Designing a minibinder against a PEP-utilising enzyme mobile domain

The site on this PEP-utilising enzyme mobile domain-containing protein from Pseudonocardia broussonetiae posed a problem of mixed chemistry. Its largely helical surface set nonpolar side chains among hydroxyl and charged groups, and a partner had to cover the former without stranding the latter.

Target sequence: MAEVLAEGYNVFDTAKSPSGTIKYLEKPADVIGLIKSGKLKDHILLVRGGTTTFLAPALSMGAIGVITMSGSPESHLGILTREFQTPCVMTASLTTSESRYVVGETGDEHFVEIAKALDGRKVRLECTDHEVGRVVADD

Starting minibinder, 85 residues: SLRDLARLSPEERERLRYEVMVDFMAAYIEIEARVERKELSRRRARRLLRRKYRRVRRIMRGGGEELRRLFERLERLVERWLAEQ

Here is the predicted structure of the unmutated complex.
């Protein structure tokens, strides 16, 4: 049985179930570096928020999946991932943690905890449920 | 330049086009970031990006099908950004 590592809001229902190694992208240079490496499609992209505008070019280049740690399906990234039909799990929380994102209250430790748990893990996104998106271990 | 492009082999031209496209994406990301940091006004950013975009479009003409498909997706993104207030 596959272990569910994290859950969040599903942006759109899709049978696409991309698999890849999670790569945490903190800043524009991380995205540029990944694109230039030619390994973009090997990774499920992890970003902090749903307004991470620097991710948009990666979507145009064929990124296979996105996880955010904050934001909603109506955010900028939610709109873009739906437009490009890139599976996206928004505001993901670890199944092993009680910590949840709260607008205006959540501090950096929440994001650091999630990034440490997920970055580098081989996962598959499951986005068939209209409400819940799942990050499933695939290692 | 277009003149330099004509002197390259078909394979060398396609490789150069990919490099140009990646460099353009990097420039787009940096311009957007400078606007967010308020180091560059959105109006000036639009003019700069539009100029770069026109140059890149000319270079992409004649590229292979896969490159053109990727560039078309990037074009939609750029055109939206240019149209936003």
């Amino acid at each position: 049985m596959a272990e569910v590592l994290a859950e969040g809001y599903n942006v759109f229902d899709t049978a696409k179930s991309p698999s890849g190694t999670i790569k945490y992208l903190e800043k524009p240079a991380d995205v540029i570096g990944l694109i230039k490496s030619g390994k973009l499609k090997d990774h499920i992209l992890l970003v902090r928020g749903g307004t991470t505008t620097f991710l948009a070019p990666a979507l145009s280049m064929g990124a296979i999946g996105v996880i955010t740690m904050s934001g909603s399906p109506e955010s900028h990234l939610g709109i873009l991932t739906r437009e490009f039909q890139t599976p996206c799990v928004m505001t993901a929380s670890l199944t092993t943690s009680e910590s949840r994102y709260v607008v205006g209250e959540t501090g950096d430790e929440h994001f650091v905890e999630i990034a440490k748990a997920l970055d580098g893990r081989k996962v598959r996104l499951e986005c068939t449920d209209h409400e819940v998106g799942r990050v499933v271990a695939d290692d | 330049s277009l003149r330099d492009l004509a002197r390259l082999s078909p394979e060398e031209r396609e490789r150069l086009r990919y490099e140009v496209m990646v460099d353009f994406m990097a420039a787009y990301i940096e311009i957007e970031a400078r606007v967010e940091r308020k180091e560059l006004s959105r109006r000036r950013a639009r003019r700069l990006l539009r100029r770069k975009y026109r140059r890149v479009r000319r270079i992409m003409r004649g590229g292979g099908e896969e490159l053109r498909r990727l560039f078309e997706r990037l074009e939609r993104l750029v055109e939206r950004w240019l149209a936003e207030q």

All structures and binding changes here were computed by a model, and none was measured. Each step was made on the running best and compared with it, beginning with a design that the model could not place confidently on the target.

1. R73N and L77V were made together in binder helix 4, and predicted affinity rose. A defined pose emerged, with Asn73 against the target's Ser60 and Phe84, and Val77 against its Ala56 and Phe84. Shorter side chains may have let the helix settle closer, though their effects were not separated. This became the running best.

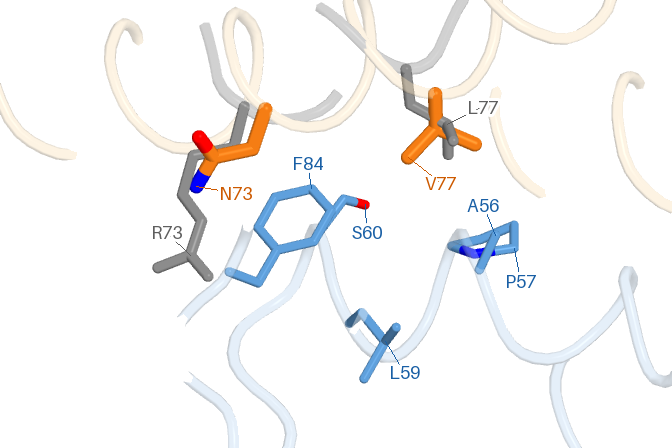
R73N and L77V near Ala56, Ser60 and Phe84, with old side chains gray, new ones orange and target residues blue. In every panel, a dashed line is a polar contact in that particular model; only those that persist from model to model count as bonds in the text.

2. I29L, in binder helix 2, raised predicted affinity. Ile29 had touched the target's Pro28, Ile32 and Pro57; leucine kept all three and added Phe54, while binder Asn73 gained a hydrogen bond to the target's Ser60 backbone. Branching farther from the main chain probably suited this nonpolar patch. Leu29 was carried forward.

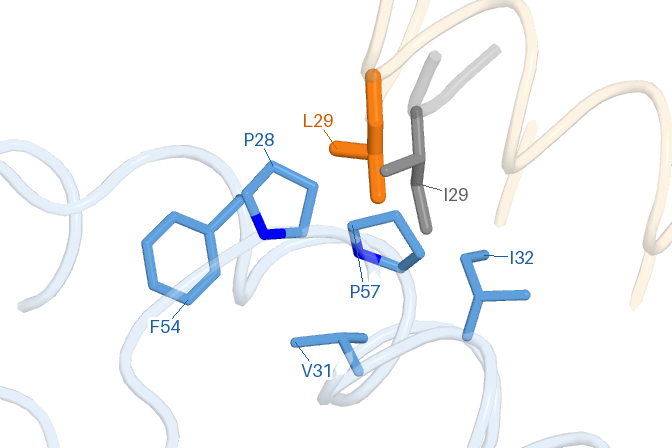
I29L among target Pro28, Ile32, Phe54 and Pro57.

3. With Y18Q in helix 2 and E84K in the terminal loop, predicted affinity fell sharply. Binder Tyr18 had rested on the target's Met61, whereas glutamine made no lasting contact. Lys84 packed and hydrogen-bonded with the target's His76, which glutamate had only grazed. Losing the ring was the likelier cause, but the pair was not separated, and both were dropped.

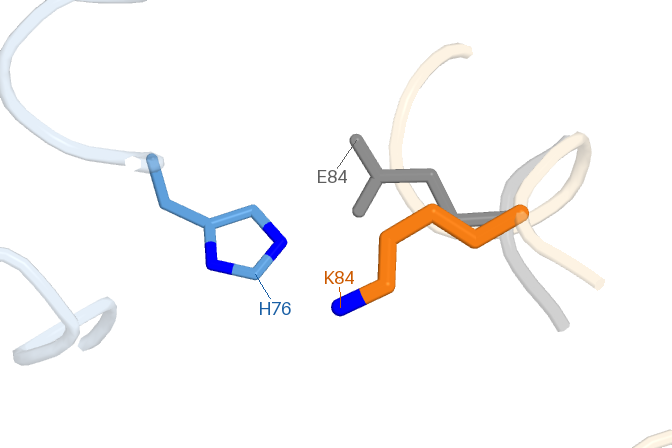
E84K beside target His76.

4. V22A, in helix 2, brought a steep fall in predicted affinity. Binder Val22 had lain against the target's Lys36, whose hydrocarbon stem offers nonpolar surface. With alanine the model found no reliable pose, suggesting that one methyl group was too little here. Valine stayed.

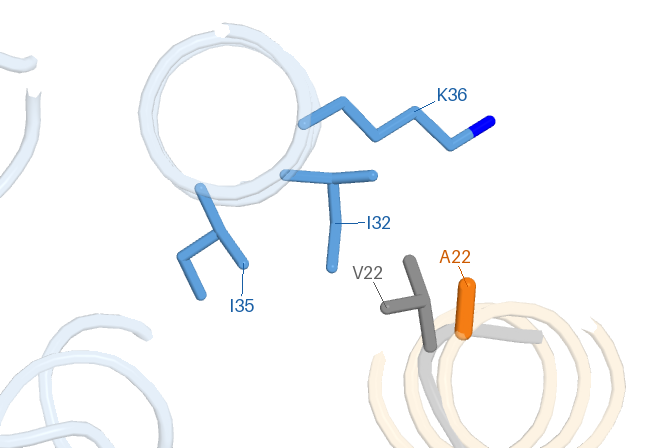
V22A, laid onto the earlier design's pose, near target Ile32, Ile35 and Lys36.

5. M25A, also in helix 2, left predicted affinity about level. Binder Met25 had covered the target's Pro57 and Met61, and alanine reached only Pro57. New contacts, from binder Val22 to target Ile35 and binder Leu74 to target Pro57, may have compensated. The running best kept methionine.

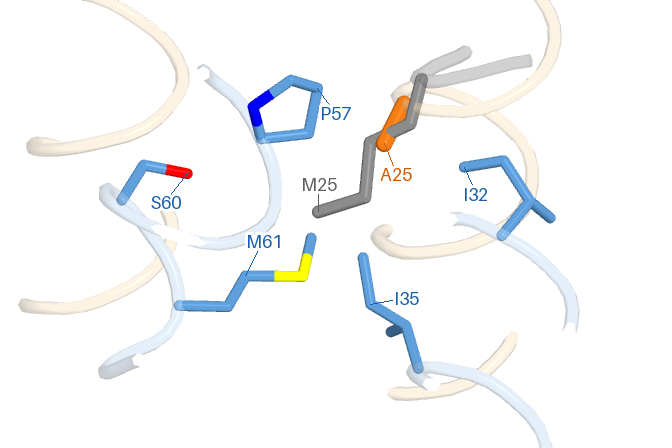
M25A near target Pro57 and Met61.

6. When M25A was combined with N73R, predicted affinity was essentially unchanged. Binder Ala25 barely reached the target. Arg73 preserved asparagine's contacts with the target's Ser60 and Phe84 and added a hydrogen bond to its Leu59 backbone. Since M25A alone had been neutral, either side chain seemed acceptable at 73, hinting that L77V had mattered more in step 1. Neither substitution was adopted.

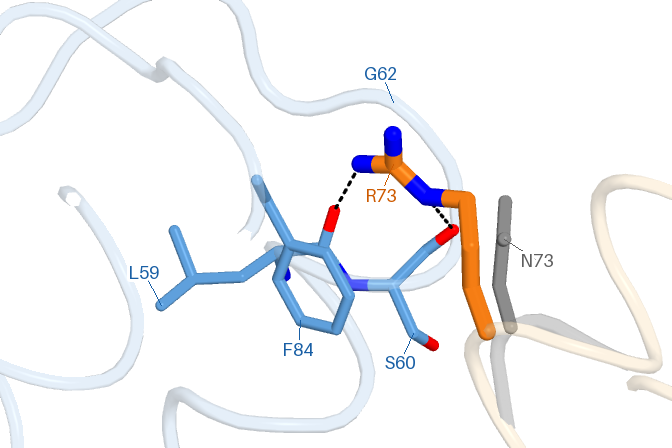
N73R beside target Leu59, Ser60 and Phe84.

7. L29A lowered predicted affinity greatly. Binder Leu29 had joined the target's Pro28, Ile32, Phe54 and Pro57 in one nonpolar cluster, and without it the pose became uncertain. Alanine presumably left empty a space that isoleucine had filled adequately and leucine better. Leu29 was retained.

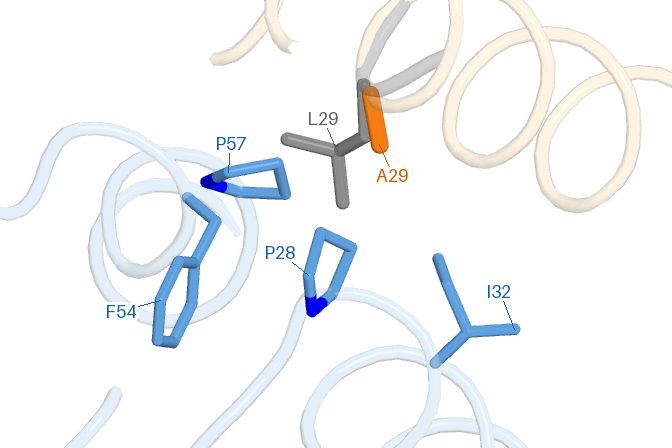
L29A, laid onto the earlier design's pose, among target Pro28, Ile32, Phe54 and Pro57.

8. After R76P, in helix 4, predicted affinity fell a long way. Binder Arg76 had formed a salt bridge with the target's Glu83; proline held no contact, and binder Tyr28 also left target Pro57. Proline has neither a charge nor a backbone NH, so it may have both removed the ion pair and distorted the helix. Arginine remained.

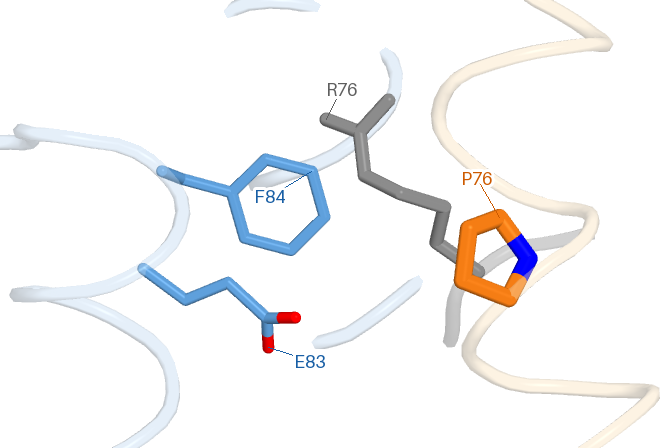
R76P near target Glu83 and Phe84.

9. A26V in helix 2 and V77L in helix 4 produced a large fall in predicted affinity. Binder Ala26 had sat against the target's Ile32, and Val77 against its Ala56 and Phe84, but the variant could not be placed with confidence. Either enlargement might have crowded the interface; the starting design, similarly unplaced, had also carried Leu77. Both were discarded.

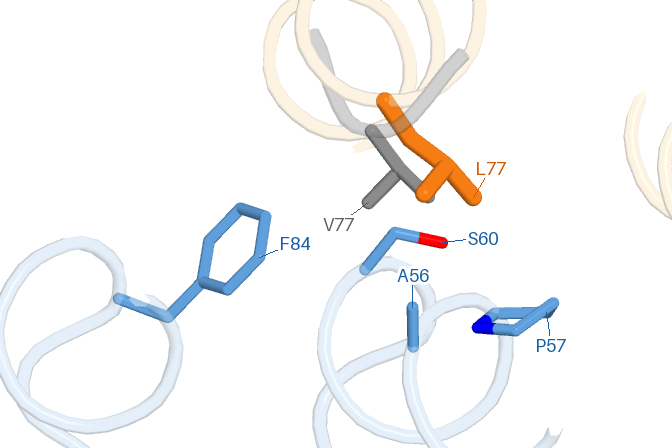
V77L near target Ala56 and Phe84.

10. M21L in helix 2 was paired with N73R, and predicted affinity dropped steeply. Binder Met21 had packed against the target's Met61, which leucine scarcely reached. Arg73 bonded as in step 6, but binder Arg76 lost its bridge to target Glu83, and binder Tyr28 left target Pro57. The earlier tolerance of Arg73 cast suspicion on the shorter, branched leucine, although M21L was never tried alone. The pair was set aside.

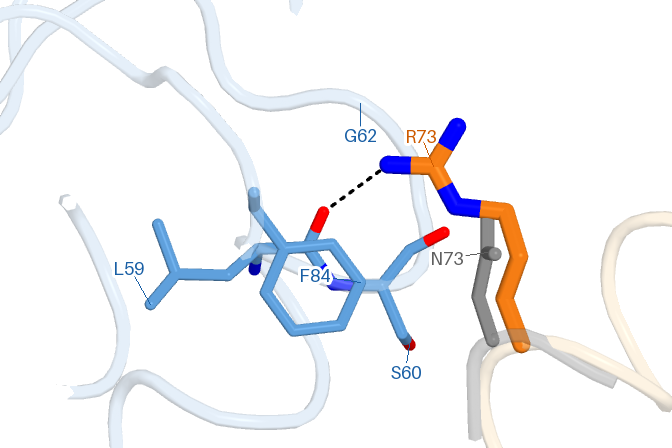
N73R with target Leu59, Ser60 and Phe84.

11. R80N, in helix 4, lowered predicted affinity. Binder Arg80 had packed on the target's Leu80 and paired with its Glu83, whereas asparagine only brushed Glu83. Binder Glu32 also lost touch with target Thr53. A short, neutral amide apparently could not replace arginine's reach and charge, and Arg80 stayed.

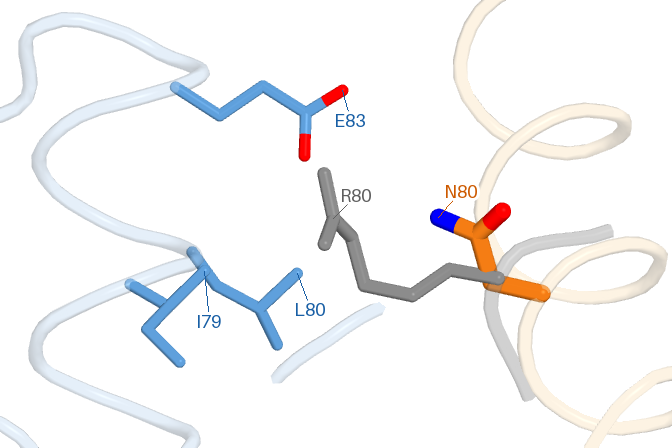
R80N near target Leu80 and Glu83.

12. Y18I sent predicted affinity far down. Like glutamine in step 3, isoleucine failed to keep binder Tyr18's contact with the target's Met61, and binder Tyr28 came off target Pro57. Nonpolar character alone thus seemed insufficient; the position probably needed the length and flat face of the ring. Tyrosine was kept.

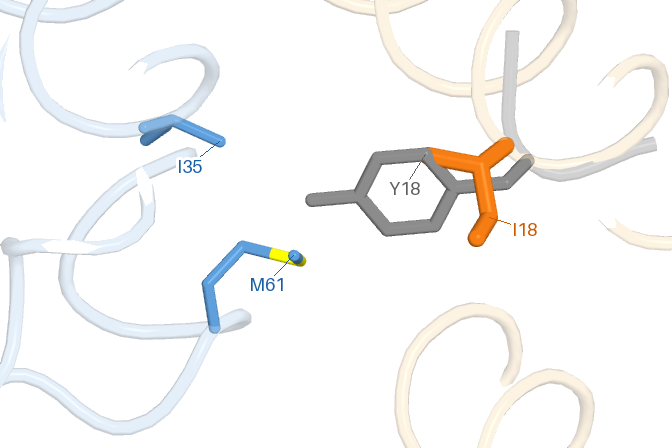
Y18I near target Ile35 and Met61.

13. Under M25F and R76Y together, predicted affinity fell markedly. Binder Phe25 touched the target's Pro57 and Met61, as methionine had. Tyr76 packed and hydrogen-bonded with target Glu83 in place of the salt bridge, and binder Glu32 left target Thr53. Loss of charge at 76 would fit step 8, but crowding by Phe25 could not be excluded. Neither was carried forward.

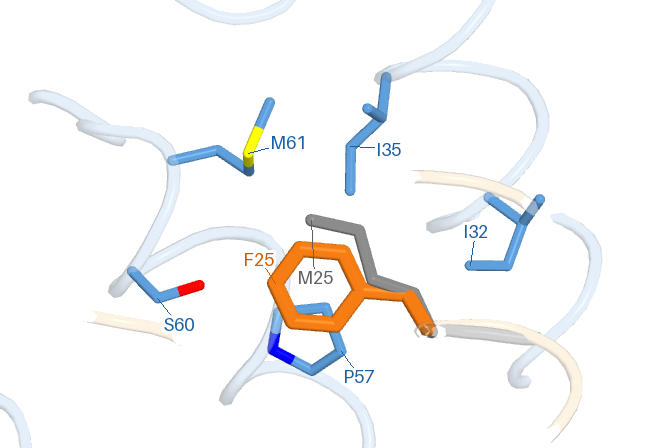
M25F near target Pro57 and Met61.

14. V77A caused a large drop in predicted affinity. Binder Val77 had fitted against the target's Ala56 and Phe84, and trimming it left no dependable pose. Since both Leu77 designs had also lacked one, the position appeared to want an intermediate size, though only the alanine was tested alone. Valine remained.

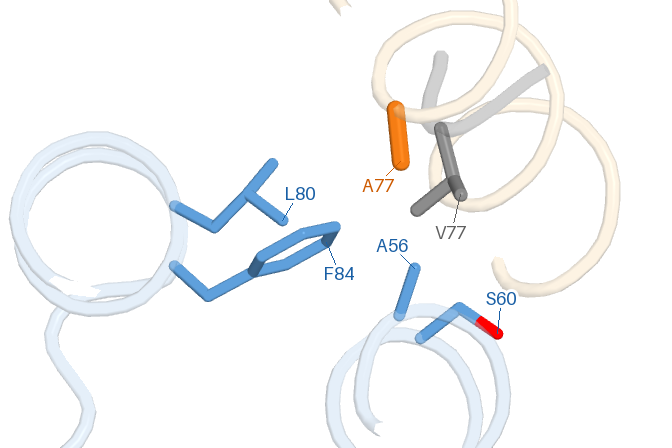
V77A near target Ala56 and Phe84.

15. L70H and L74F were made in helix 4, and predicted affinity rose sharply. Binder His70 kept leucine's contact with the target's Met61 and added a hydrogen bond to its Ser60 backbone. Phe74 packed on target Pro57 and Ser60, where leucine had only skimmed Ser60. Binder Val22 gained target Ile35, while binder Tyr28 left target Pro57, so that last contact seemed dispensable. The added hydrogen bond and broader aromatic surface may both have helped, but their shares were unknown. This became the running best.

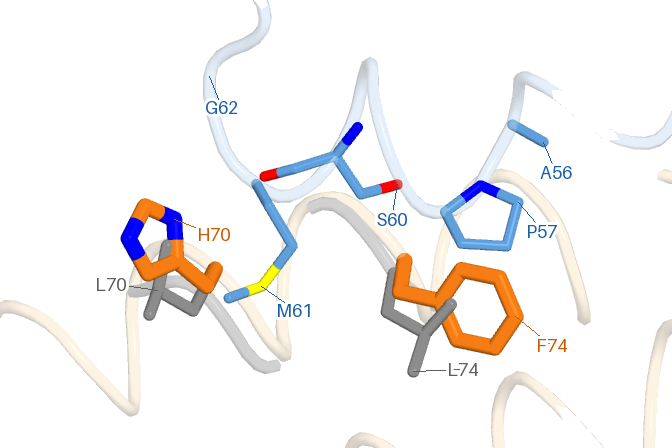
L70H and L74F near target Pro57, Ser60 and Met61.

16. M25A returned alongside R42L in helix 3, and predicted affinity fell heavily. Binder Ala25 again kept target Pro57 and lost Met61, while neither residue at 42 engaged the target. Binder Glu32 lost its hydrogen bond to target Thr53, but binder Tyr18, Glu66 and His70 gained contacts with target Ile35, Lys41 and the Met61 backbone, respectively. These contacts did not explain the fall. Met25 may have mattered more in this background, or Arg42 may have supported the fold. Both substitutions were dropped.

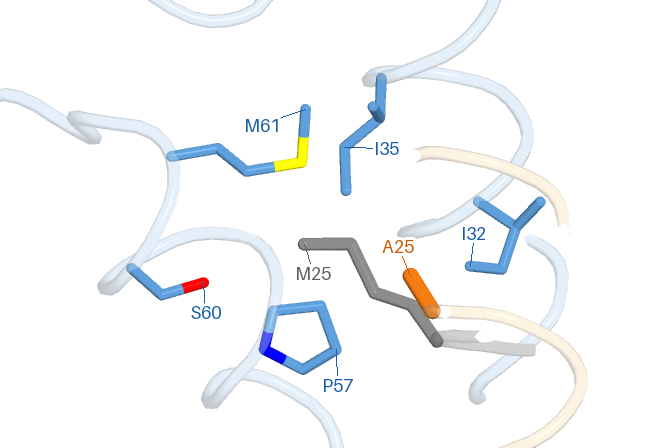
M25A near target Ile35, Pro57 and Met61.

17. E32M, in helix 2, made little difference to predicted affinity. Binder Glu32 had hydrogen-bonded to the target's Thr53, and methionine made no stable contact. That bond probably contributed little, as is common when water competes for polar groups. Glutamate stayed.

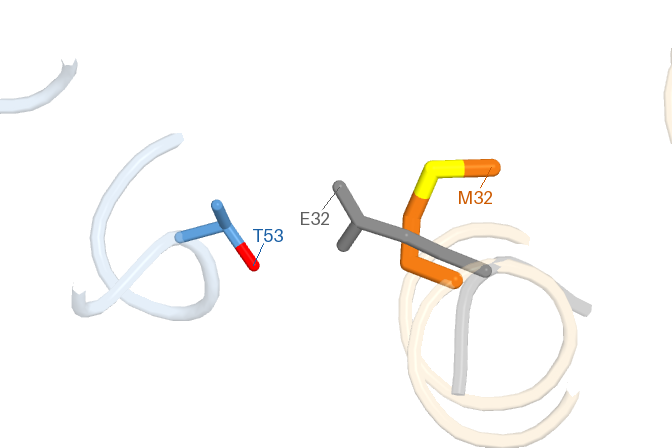
E32M beside target Thr53.

The best design overall came from step 15 and carried I29L, L70H, R73N, L74F and L77V. Its modelled interface was confident, and its predicted affinity was far above that of the start.

Final sequence: SLRDLARLSPEERERLRYEVMVDFMAAYLEIEARVERKELSRRRARRLLRRKYRRVRRIMRGGGEELRRHFENFERVVERWLAEQ

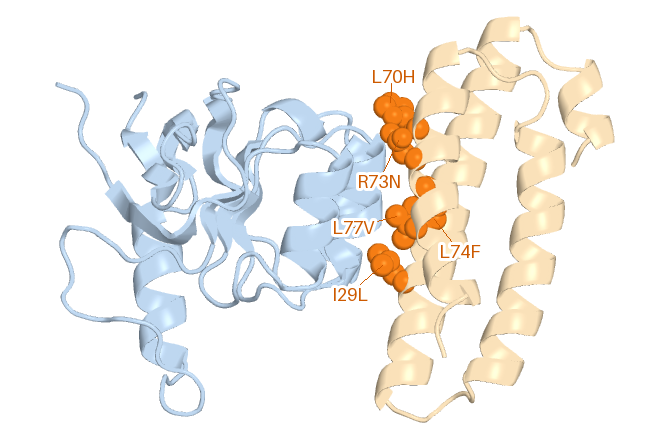
The final complex, with the target pale blue, the binder pale orange and side chains that differ from the start as orange spheres.

The predictions favored a closely fitted nonpolar face across binder helices 2 and 4. Helix 2 wanted leucine at 29 for the target's Pro28, Ile32, Phe54 and Pro57, valine at 22 for its Ile35 and Lys36, and tyrosine at 18 for its Met61. Less certainly, it wanted methionine at 21 and a small residue at 26. Helix 4 did best with valine at 77 against target Ala56 and Phe84, and with His70 and Phe74 together around target Pro57, Ser60 and Met61.

Among polar groups, the predictions favored arginines at binder positions 76 and 80 facing target Glu83, and a hydrogen-bond donor at 73 for the target's Ser60 backbone. Binder Asp23 paired with target Lys36 but was never varied. Position 32 tolerated methionine, and 25 tolerated alanine in the earlier background. The changes to avoid were alanine at 22, 29 or 77, loss of the ring at 18, loss of charge at 76 or 80, proline within helix 4 and, probably, extra bulk at 26 or 77.